# Fitting a minibinder to a bacterial DUF1844 protein

How do you get one small protein to cover a surface that is greasy in the middle and charged at the edges? That is the problem with this site on a bacterial DUF1844 domain-containing protein. Its helices present hydrocarbon side chains next to serines and acidic residues, with proline-containing loops alongside. A binder has to bury the nonpolar parts without stranding the polar ones.

Target sequence: MKKDSRPFDSAQGRPEAGDPRPKEPKLPPVDFTTFILSLASSVQVHLGLIANPATGKPEKNLELAKQTIDLLGLMEEKTKGNLTSDEGQILQHILHDLRIQFVEAKQ

Starting binder, a helical design of 85 residues: DASSRRFSIVYLYAMIVQYIESRLKRAKNKKSGKHKIGIRLAKIIKKRIEDYIEDNEDNDSKDAKVAVKLAKRLLKKVKKLLKDN

Co-folded model of the target and the binder:
């Protein structure tokens, strides 16, 4: 039953009690960069630059795009000094790029 | 529907891959910081998708099999993005 490709399973390291094959897919661990990317991709959908893959339809909503960009800006401010260098550079570049794209979408 | 929400984690990854693809297409200069960040992001999401597949490949449930199948298709797309850029 063991599928651990490292010395220790990061989830808990304990064996599954009862059914060794869970019915539902295992949810991934939370990480900051993936969270930021989820917000950035949402902005892209709301700018009309990519389609929502769940619906296949563009969902242009510039007000929501702006609000999500502002949320990312707030997060940059509130996390200042608490991000790894890599996380900080990624967030900074993403936010810069989205702000430019928002200005372009308004014209 | 809880089942729809669990499938949406792979759709979330799909949205992220679309964002990264769009970013790479707009970064025409391969030496630019925008392109370099796009490549870095593609490598990050590739690893997340790989880990998801590994964590779920032994799960014989129909929901897990569908999710893994979709994740494998998405992984193929990310690998192509990295090859092409």
């Amino acid at each position: 039953m063991k599928k651990d490709s490292r010395p220790f399973d990061s989830a808990q390291g304990r064996p599954e009690a009862g059914d060794p094959r869970p019915k539902e897919p295992k949810l991934p661990p939370v990480d900051f960069t993936t969270f930021i990317l989820s917000l950035a991709s949402s902005v892209q959908v709301h700018l009309g630059l990519i389609a929502n893959p769940a619906t296949g339809k563009p969902e242009k909503n510039l007000e929501l795009a702006k609000q999500t960009i502002d949320l990312l800006g707030l997060m940059e401010e509130k996390t200042k000094g608490n991000l790894t260098s890599d996380e900080g550079q990624i967030l900074q570049h993403i936010l810069h790029d989205l702000r430019i794209q928002f200005v372009e979408a308004k014209q | 529907d809880a089942s729809s929400r669990r499938f949406s984690i792979v759709y979330l990854y799909a949205m992220i891959v679309q964002y990264i693809e769009s970013r790479l297409k707009r970064a025409k200069n391969k030496k630019s910081g925008k392109h370099k960040i796009g490549i870095r992001l593609a490598k990050i999401i590739k690893k997340r998708i790989e880990d998801y597949i590994e964590d779920n490949e032994d799960n014989d449930s129909k929901d897990a099999k569908v999710a893994v199948k979709l994740a494998k298709r998405l992984l193929k797309k990310v690998k192509k993005l990295l090859k092409d850029n």

The structures here are predictions, and every effect on binding is a computational judgment of the modelled interface, not a measurement. Each step applies one or more swaps to the working design, the best binder so far, and is compared with it.

## Step 1: Arg6Lys/Ala14Gly/Asp55Lys/Asn59Lys

The modelled interaction gets weaker. Binder Asn59 had donated a hydrogen bond to the backbone of target Glu24, and Ala14 had rested on target Pro53. None of the new residues holds a steady contact. The pose shifts, and binder Ile9 and Asn56 lose their hold on the target's Pro25–Pro28 stretch. Loosening that loop plausibly contributes, so the starting binder remains the working design.

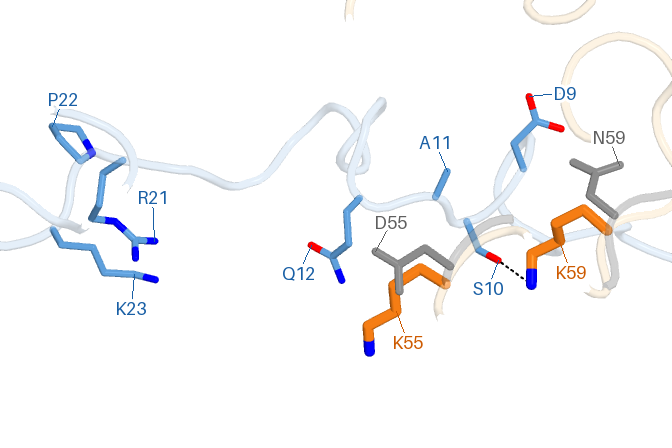
Asn59Lys and Asp55Lys near target Asp9 to Gln12 and Arg21 to Lys23, with old side chains gray, new ones orange and target residues blue. Throughout, dashed lines are the polar contacts of just the one model drawn; the discussion ignores those that don't recur across predictions.

## Step 2: Arg40Asp/Ala64Ser

The predicted effect is negative, and the pair is dropped. In helix 2, binder Arg40 had a salt bridge with target Asp86, while Ala64 in helix 3 touched target Pro25. Both contacts disappear. Putting an acid opposite an acid is the likelier culprit, though the swaps are not separated.

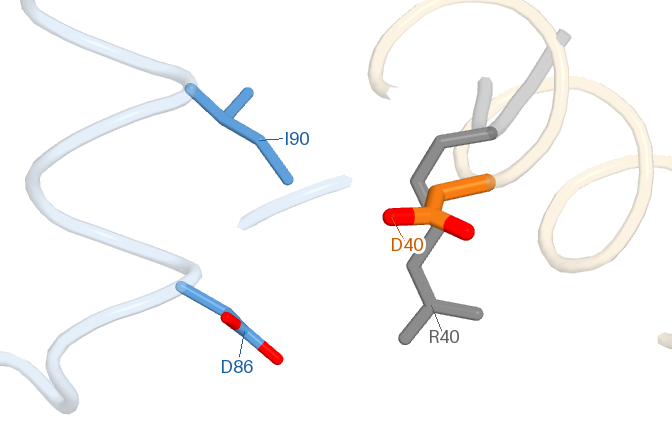
Arg40Asp with target Asp86 and Ile90.

## Step 3: Lys34Met

This swap strengthens the modelled interaction and is kept. Binder Lys34 in helix 2 gives up its salt bridge with target Asp97, and methionine lies against that residue instead. Binder Arg26 now pairs with Asp97, so the acid may simply be better served by arginine with an uncharged neighbor.

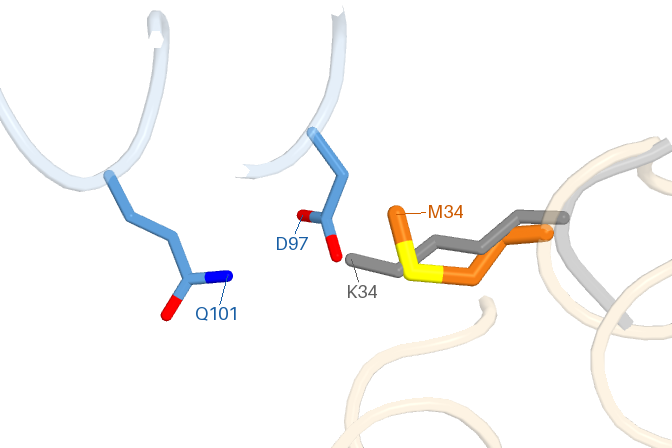
Lys34Met with target Asp97 and Gln101.

## Step 4: Tyr11Phe/Met15Gly

The predicted effect is positive, and both helix 1 swaps join the working design. Binder Phe11 covers target Pro53 and Ala54 as tyrosine did. Met15 had contacted target Ser41 and Pro53, whereas Gly15 hydrogen-bonds to Ser41 through its backbone. Removing the side chain may let the helix sit closer, but either swap could account for the gain.

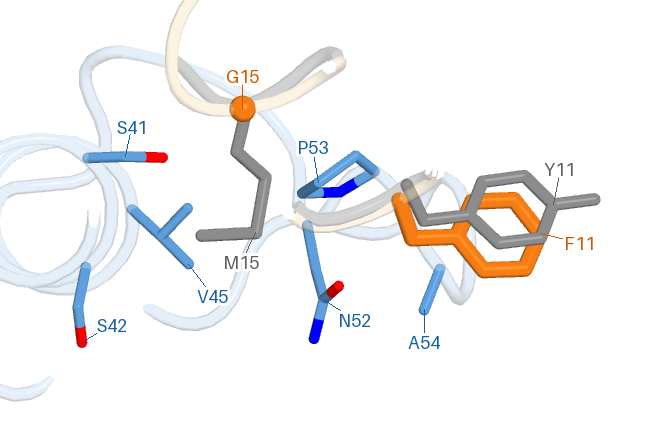
Met15Gly and Tyr11Phe with target Ser41, Val45, Pro53 and Ala54.

## Step 5: Gln18Glu/Ala67Leu

The modelled interaction gets much weaker, so neither swap stays. Binder Glu18 still lies against target Ile50, and Leu67 only grazes target Pro25, as alanine did. Binder Phe11 loses target Pro53. A charge beside nonpolar Ile50 could be costly, but the contacts hardly explain so large a drop.

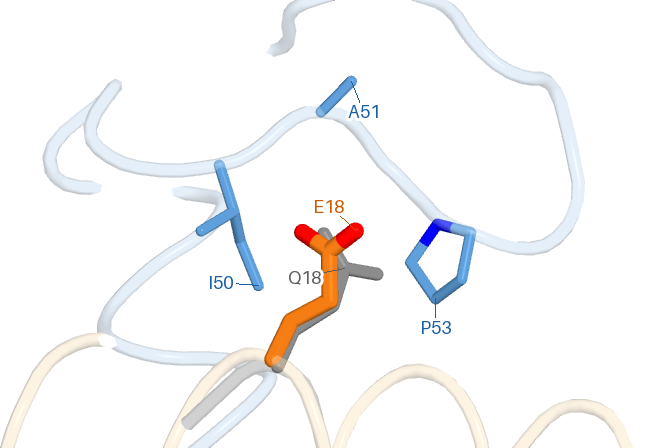
Gln18Glu with target Ile50, Ala51 and Pro53.

## Step 6: Phe11Glu/Met34His/Ile37Ser/Asp55Tyr

The predicted effect is strongly negative, and the set is discarded. Binder Glu11 only brushes target Pro53, and Ser37 gives up most of isoleucine's contact with target Gln89 and His93. Binder His34 stays against target Asp97, while Tyr55 reaches target Lys26 and Leu27. The lost nonpolar coverage probably outweighs that addition.

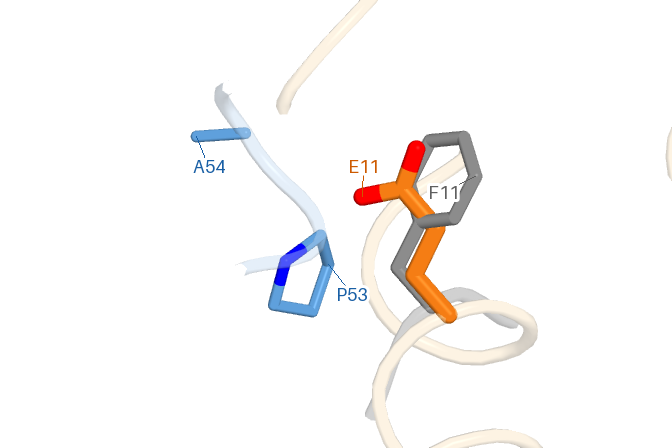
Phe11Glu with target Pro53 and Ala54.

## Step 7: Ala2Gln/Gly15Leu/Tyr19Thr/Asp60Asn

This combination fares far worse in prediction and is rejected. No reliable pose emerges, so the new contacts cannot be read. Binder Ala2 and Asp60 had no steady partners. Gly15, however, sat against target Ser41, and Tyr19 spanned target Leu37, Ala40, Gln44 and Ile94 while hydrogen-bonding to Asp97. Those central positions are the natural suspects.

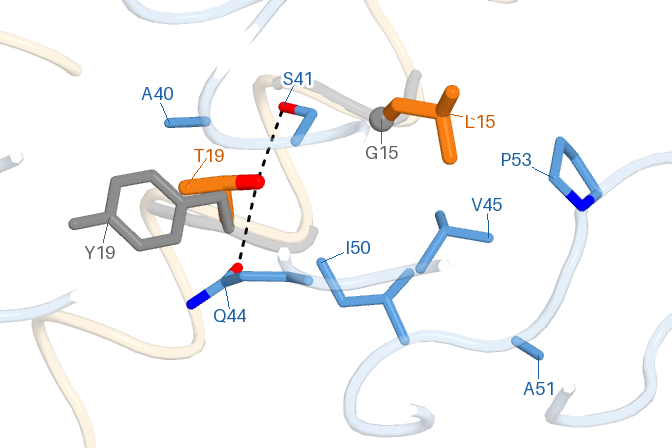
Tyr19Thr and Gly15Leu with target Ala40, Ser41, Gln44 and Val45.

## Step 8: Ile16Leu/Ala64Lys

A large predicted loss rules out this pair. The binder cannot be placed with confidence. Its Ile16 had nestled against target Leu37 and Ser38, while Ala64 only skimmed target Pro25. Either the altered branching or the added bulk and charge could be responsible.

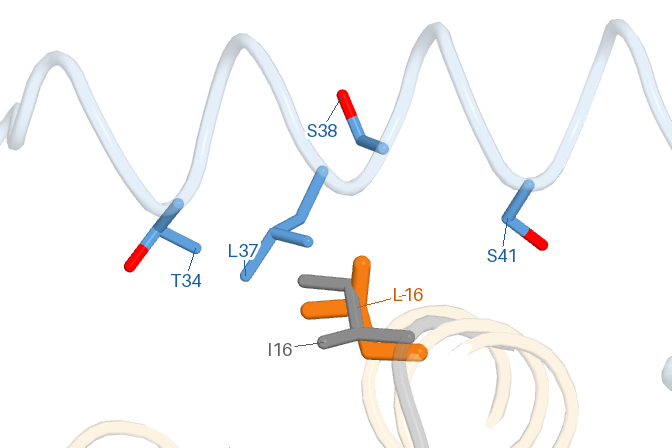
Ile16Leu with target Thr34, Leu37, Ser38 and Ser41.

## Step 9: Tyr19Phe

The modelled interaction weakens sharply, so tyrosine stays. Binder Phe19 keeps the ring's contacts with target Leu37, Ala40, Gln44 and Ile94, but cannot hydrogen-bond to Asp97. The bond from binder Gly15 to target Ser41 also goes, as does Met34's contact with target Asp97. Only a hydroxyl has been removed, which suggests that it helps seat this part of the interface.

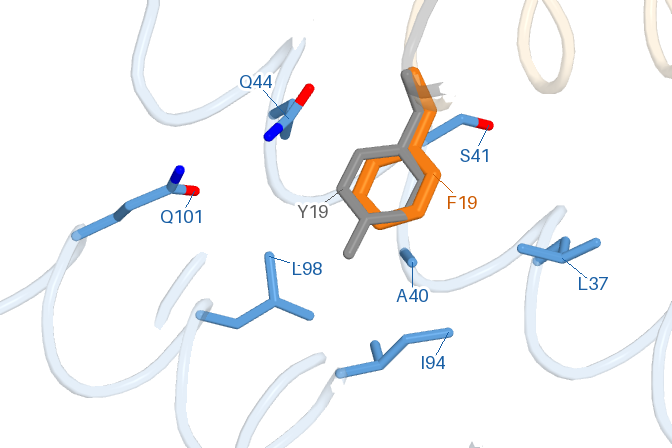
Tyr19Phe with target Leu37, Ala40, Ser41, Gln44 and Ile94.

## Step 10: Ile16Lys/Arg48Gln

Predicted binding falls steeply, and the working design stands. Binder Lys16 touches target Thr34, Leu37 and Ser38, but brings a charge to a spot with no acidic partner. Binder Gln48 trades arginine's salt bridge with target Asp31 for simple contact with Thr34. Both changes are plausible liabilities.

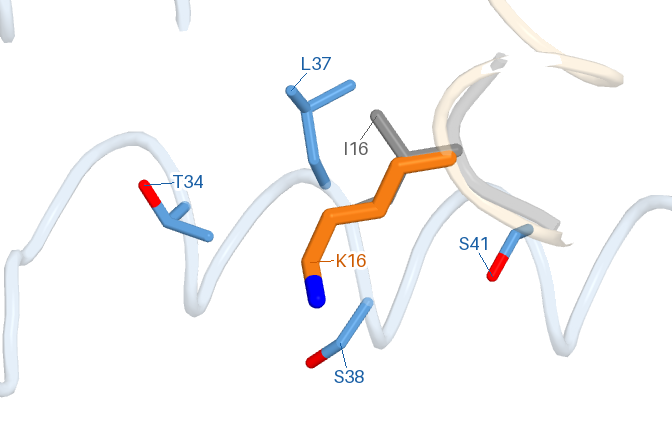
Ile16Lys with target Thr34, Leu37, Ser38 and Ser41.

## Step 11: Ser3Thr/Leu12Met

The modelled interaction gets stronger, and both swaps carry forward. Binder position 3 has no steady contact before or after. Met12 keeps leucine's contact with target Ser38 and extends to Thr34, so its longer, flexible side chain is the likelier contributor. Binder Ser22 gains a hydrogen bond to target Gln44 and Ile9 reaches target Leu27, although Gly15 loses its bond to target Ser41.

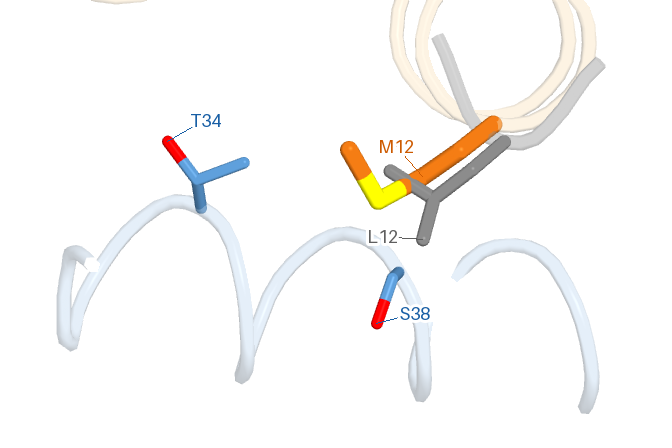
Leu12Met with target Thr34 and Ser38.

## Step 12: Ser4Lys/Tyr19Trp

The predicted effect is heavily negative, and neither is adopted. Binder Lys4 loses serine's faint contact with target Ala54. Trp19 covers much the same surface as tyrosine but lacks the hydrogen bond to target Asp97, and binder Arg26 switches from Asp97 to target Glu104. As with phenylalanine, an aromatic ring alone seems insufficient.

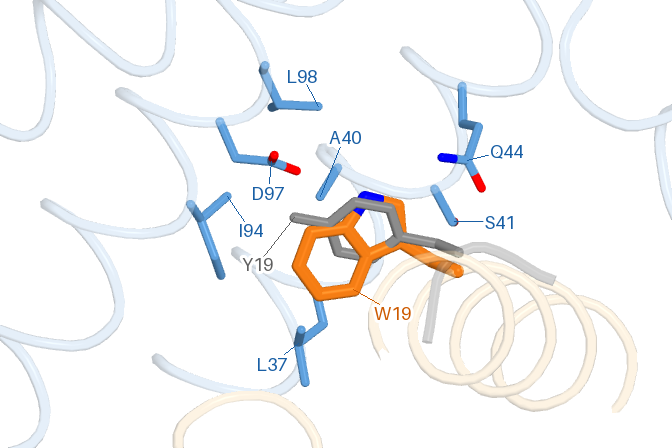
Ser4Lys/Tyr19Trp, showing binder position 19 with target Leu37, Gln44, Ile94, Asp97 and Leu98.

## Step 13: Ile16Leu/Gly33Asn

The modelled interaction comes out weaker, so the pair is set aside. Binder Leu16 adds target Thr34 to the Leu37 and Ser38 contacts, and Asn33 newly touches target His93. Meanwhile binder Tyr19 loses target Ser41, and Arg26 loses target Gln101. Isoleucine's shape may fit better, though Leu16 has only appeared alongside other swaps.

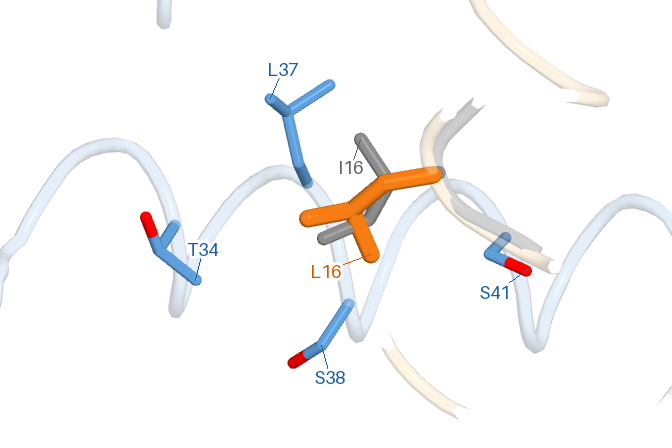
Ile16Leu with target Thr34, Leu37, Ser38 and Ser41.

## Step 14: Ile44Leu

The predicted effect is essentially neutral, and Ile44 is retained. Either isomer in binder helix 2 rests against target Thr33, suggesting that this position tolerates a change in branching.

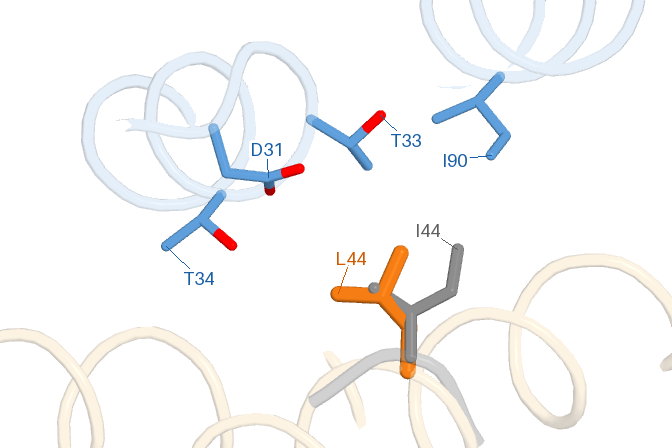
Ile44Leu with target Asp31, Thr33, Thr34 and Ile90.

## Step 15: Arg40Asn/Leu41Val

These swaps leave the modelled interaction much weaker and are dropped. Binder Asn40 makes only glancing contact with target Asp86 and Ile90, losing the salt bridge. The smaller Val41 still touches target Leu37 and Ile90, while binder Arg26 lets go of target Asp97 and Gln101. Together with step 2, this points toward keeping a positive charge opposite Asp86.

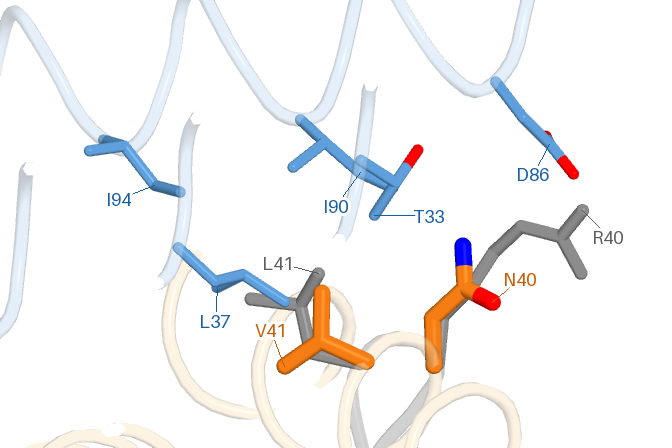
Leu41Val and Arg40Asn with target Leu37, Asp86, Ile90 and Ile94.

## Step 16: Phe11Ile

The modelled interaction is about unchanged, so Phe11 stays in the working design. Binder Ile11 covers target Pro53 and Ala54 just as the ring does. This patch appears to want a nonpolar partner, aromatic or not.

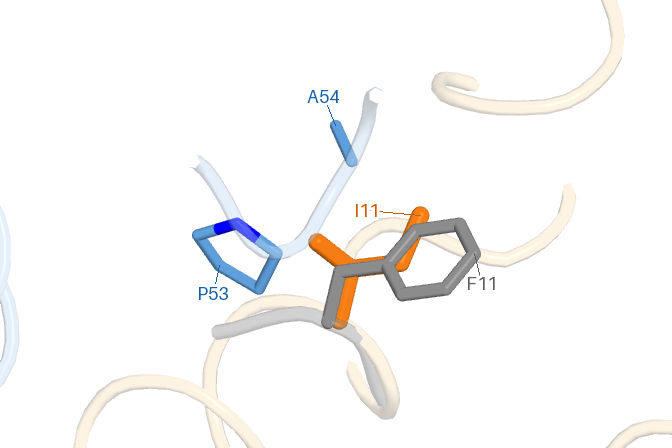
Phe11Ile with target Pro53 and Ala54.

## Step 17: Arg6Asn/Gln18Phe/Leu41Tyr/Asp55Trp

The prediction worsens greatly, and the set is rejected. Binder Asn6 loses arginine's light touch on target Glu24 and Pro25. Phe18 stays on target Ile50, Tyr41 adds target Ile94 to Leu37 and Ile90, and Trp55 leans on target Lys26. However, binder Met12 loses target Thr34, Ser22 its bond to target Gln44, and Met34 its contact with target Asp97. The bulky rings may disturb the surrounding fit.

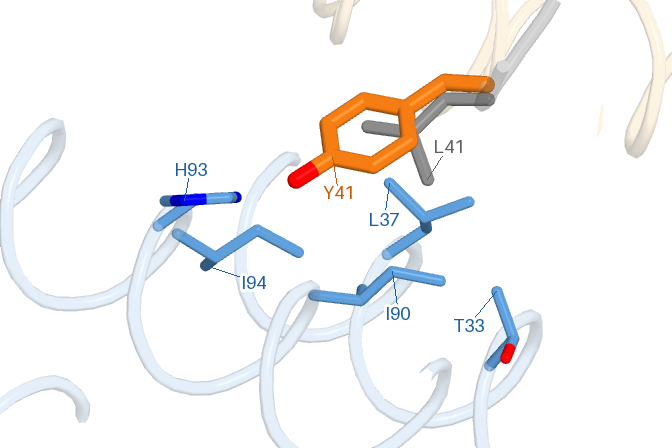
Leu41Tyr with target Leu37, Ile90, His93 and Ile94.

## Step 18: Tyr19Val/Ile37Leu

The predicted effect is again strongly negative, so the working design holds. Binder Val19 reaches only target Ala40 and Ser41, giving up Leu37, Gln44, Leu98 and the bond to Asp97. Binder Leu37 keeps target His93 but loses Gln89. Valine is probably too short to do tyrosine's job.

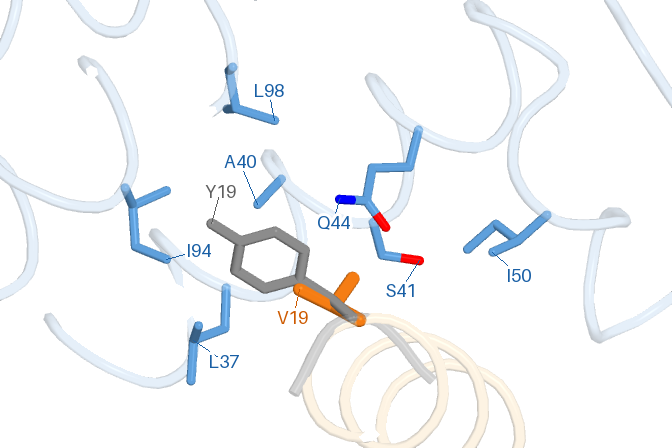
Tyr19Val with target Leu37, Ala40, Ser41, Gln44 and Leu98.

## Step 19: Ala2Gln/Phe11Ile/Ala14Lys/Ala27His

The modelled interaction strengthens, and all four swaps are kept. Binder Gln2 has no steady partner, and Ile11 preserves the contacts with target Pro53 and Ala54. Where alanine only grazed target Pro53, Lys14 lies against it and hydrogen-bonds to its backbone. His27, in a binder loop, forms a new hydrogen bond to target Asp97 as Tyr19 loses its own. Binder Arg26 adds a salt bridge to target Glu104, and Met34 spreads onto target His93 and His96. Since Phe11Ile was neutral alone, Lys14 and His27 are the likeliest contributors.

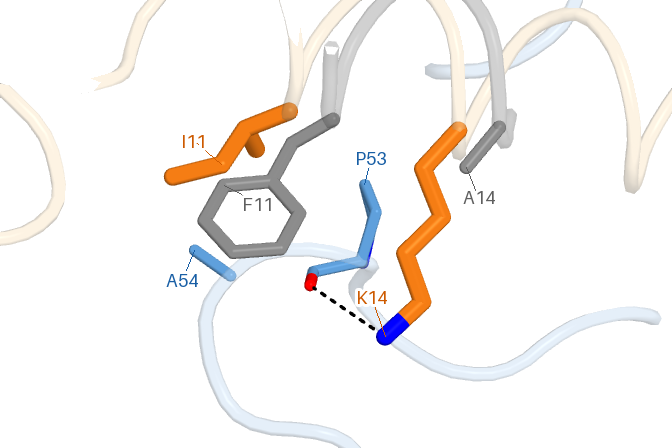
Phe11Ile and Ala14Lys with target Pro53 and Ala54.

## The resulting design

The step 19 binder is the best overall, with a confidently modelled interface and much stronger predicted binding than the start. It carries Ala2Gln/Ser3Thr/Tyr11Ile/Leu12Met/Ala14Lys/Met15Gly/Ala27His/Lys34Met.

Final sequence: DQTSRRFSIVIMYKGIVQYIESRLKRHKNKKSGMHKIGIRLAKIIKKRIEDYIEDNEDNDSKDAKVAVKLAKRLLKKVKKLLKDN

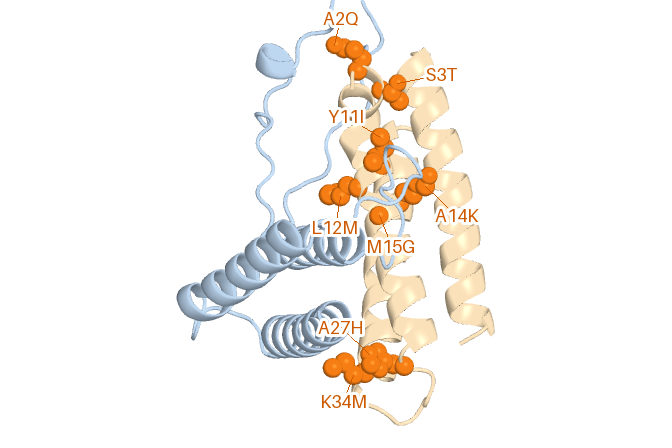
The final complex, with the target pale blue, the binder pale orange and side chains that differ from the start as orange spheres.

## What this target wants

At the center, the predictions favor tyrosine at binder position 19, lying across target Leu37, Ala40, Ser41 and Gln44. Every replacement comes with a large predicted loss, although its bond to target Asp97 is absent from the final model. Around it, the favored binder has Met12, Ile16, Ile37 and Leu41 for nonpolar coverage, Gly15 near target Ser41, and isoleucine or leucine at 44.

The target's acids appear to want arginines: binder Arg40 for Asp86, Arg48 for Asp31, and Arg23 and Arg26 for Asp97, with Arg26 also reaching Glu104. Beside Asp97, the models prefer methionine to lysine at binder position 34 and accommodate a hydrogen-bonding His27.

Over target Pro53 and Ala54, the predictions favor phenylalanine or isoleucine at binder position 11, with Lys14 bonding to the loop's backbone. Binder Asn56 and Asn59 do similar work at target Lys26 and Glu24.

Most warnings come from combined swaps and are therefore tentative. The predictions disfavor charges at binder positions 11, 16 and 18, removal of the salt bridges from Arg40 or Arg48, shrinking Ile37 or Leu41, and adding several bulky rings at once.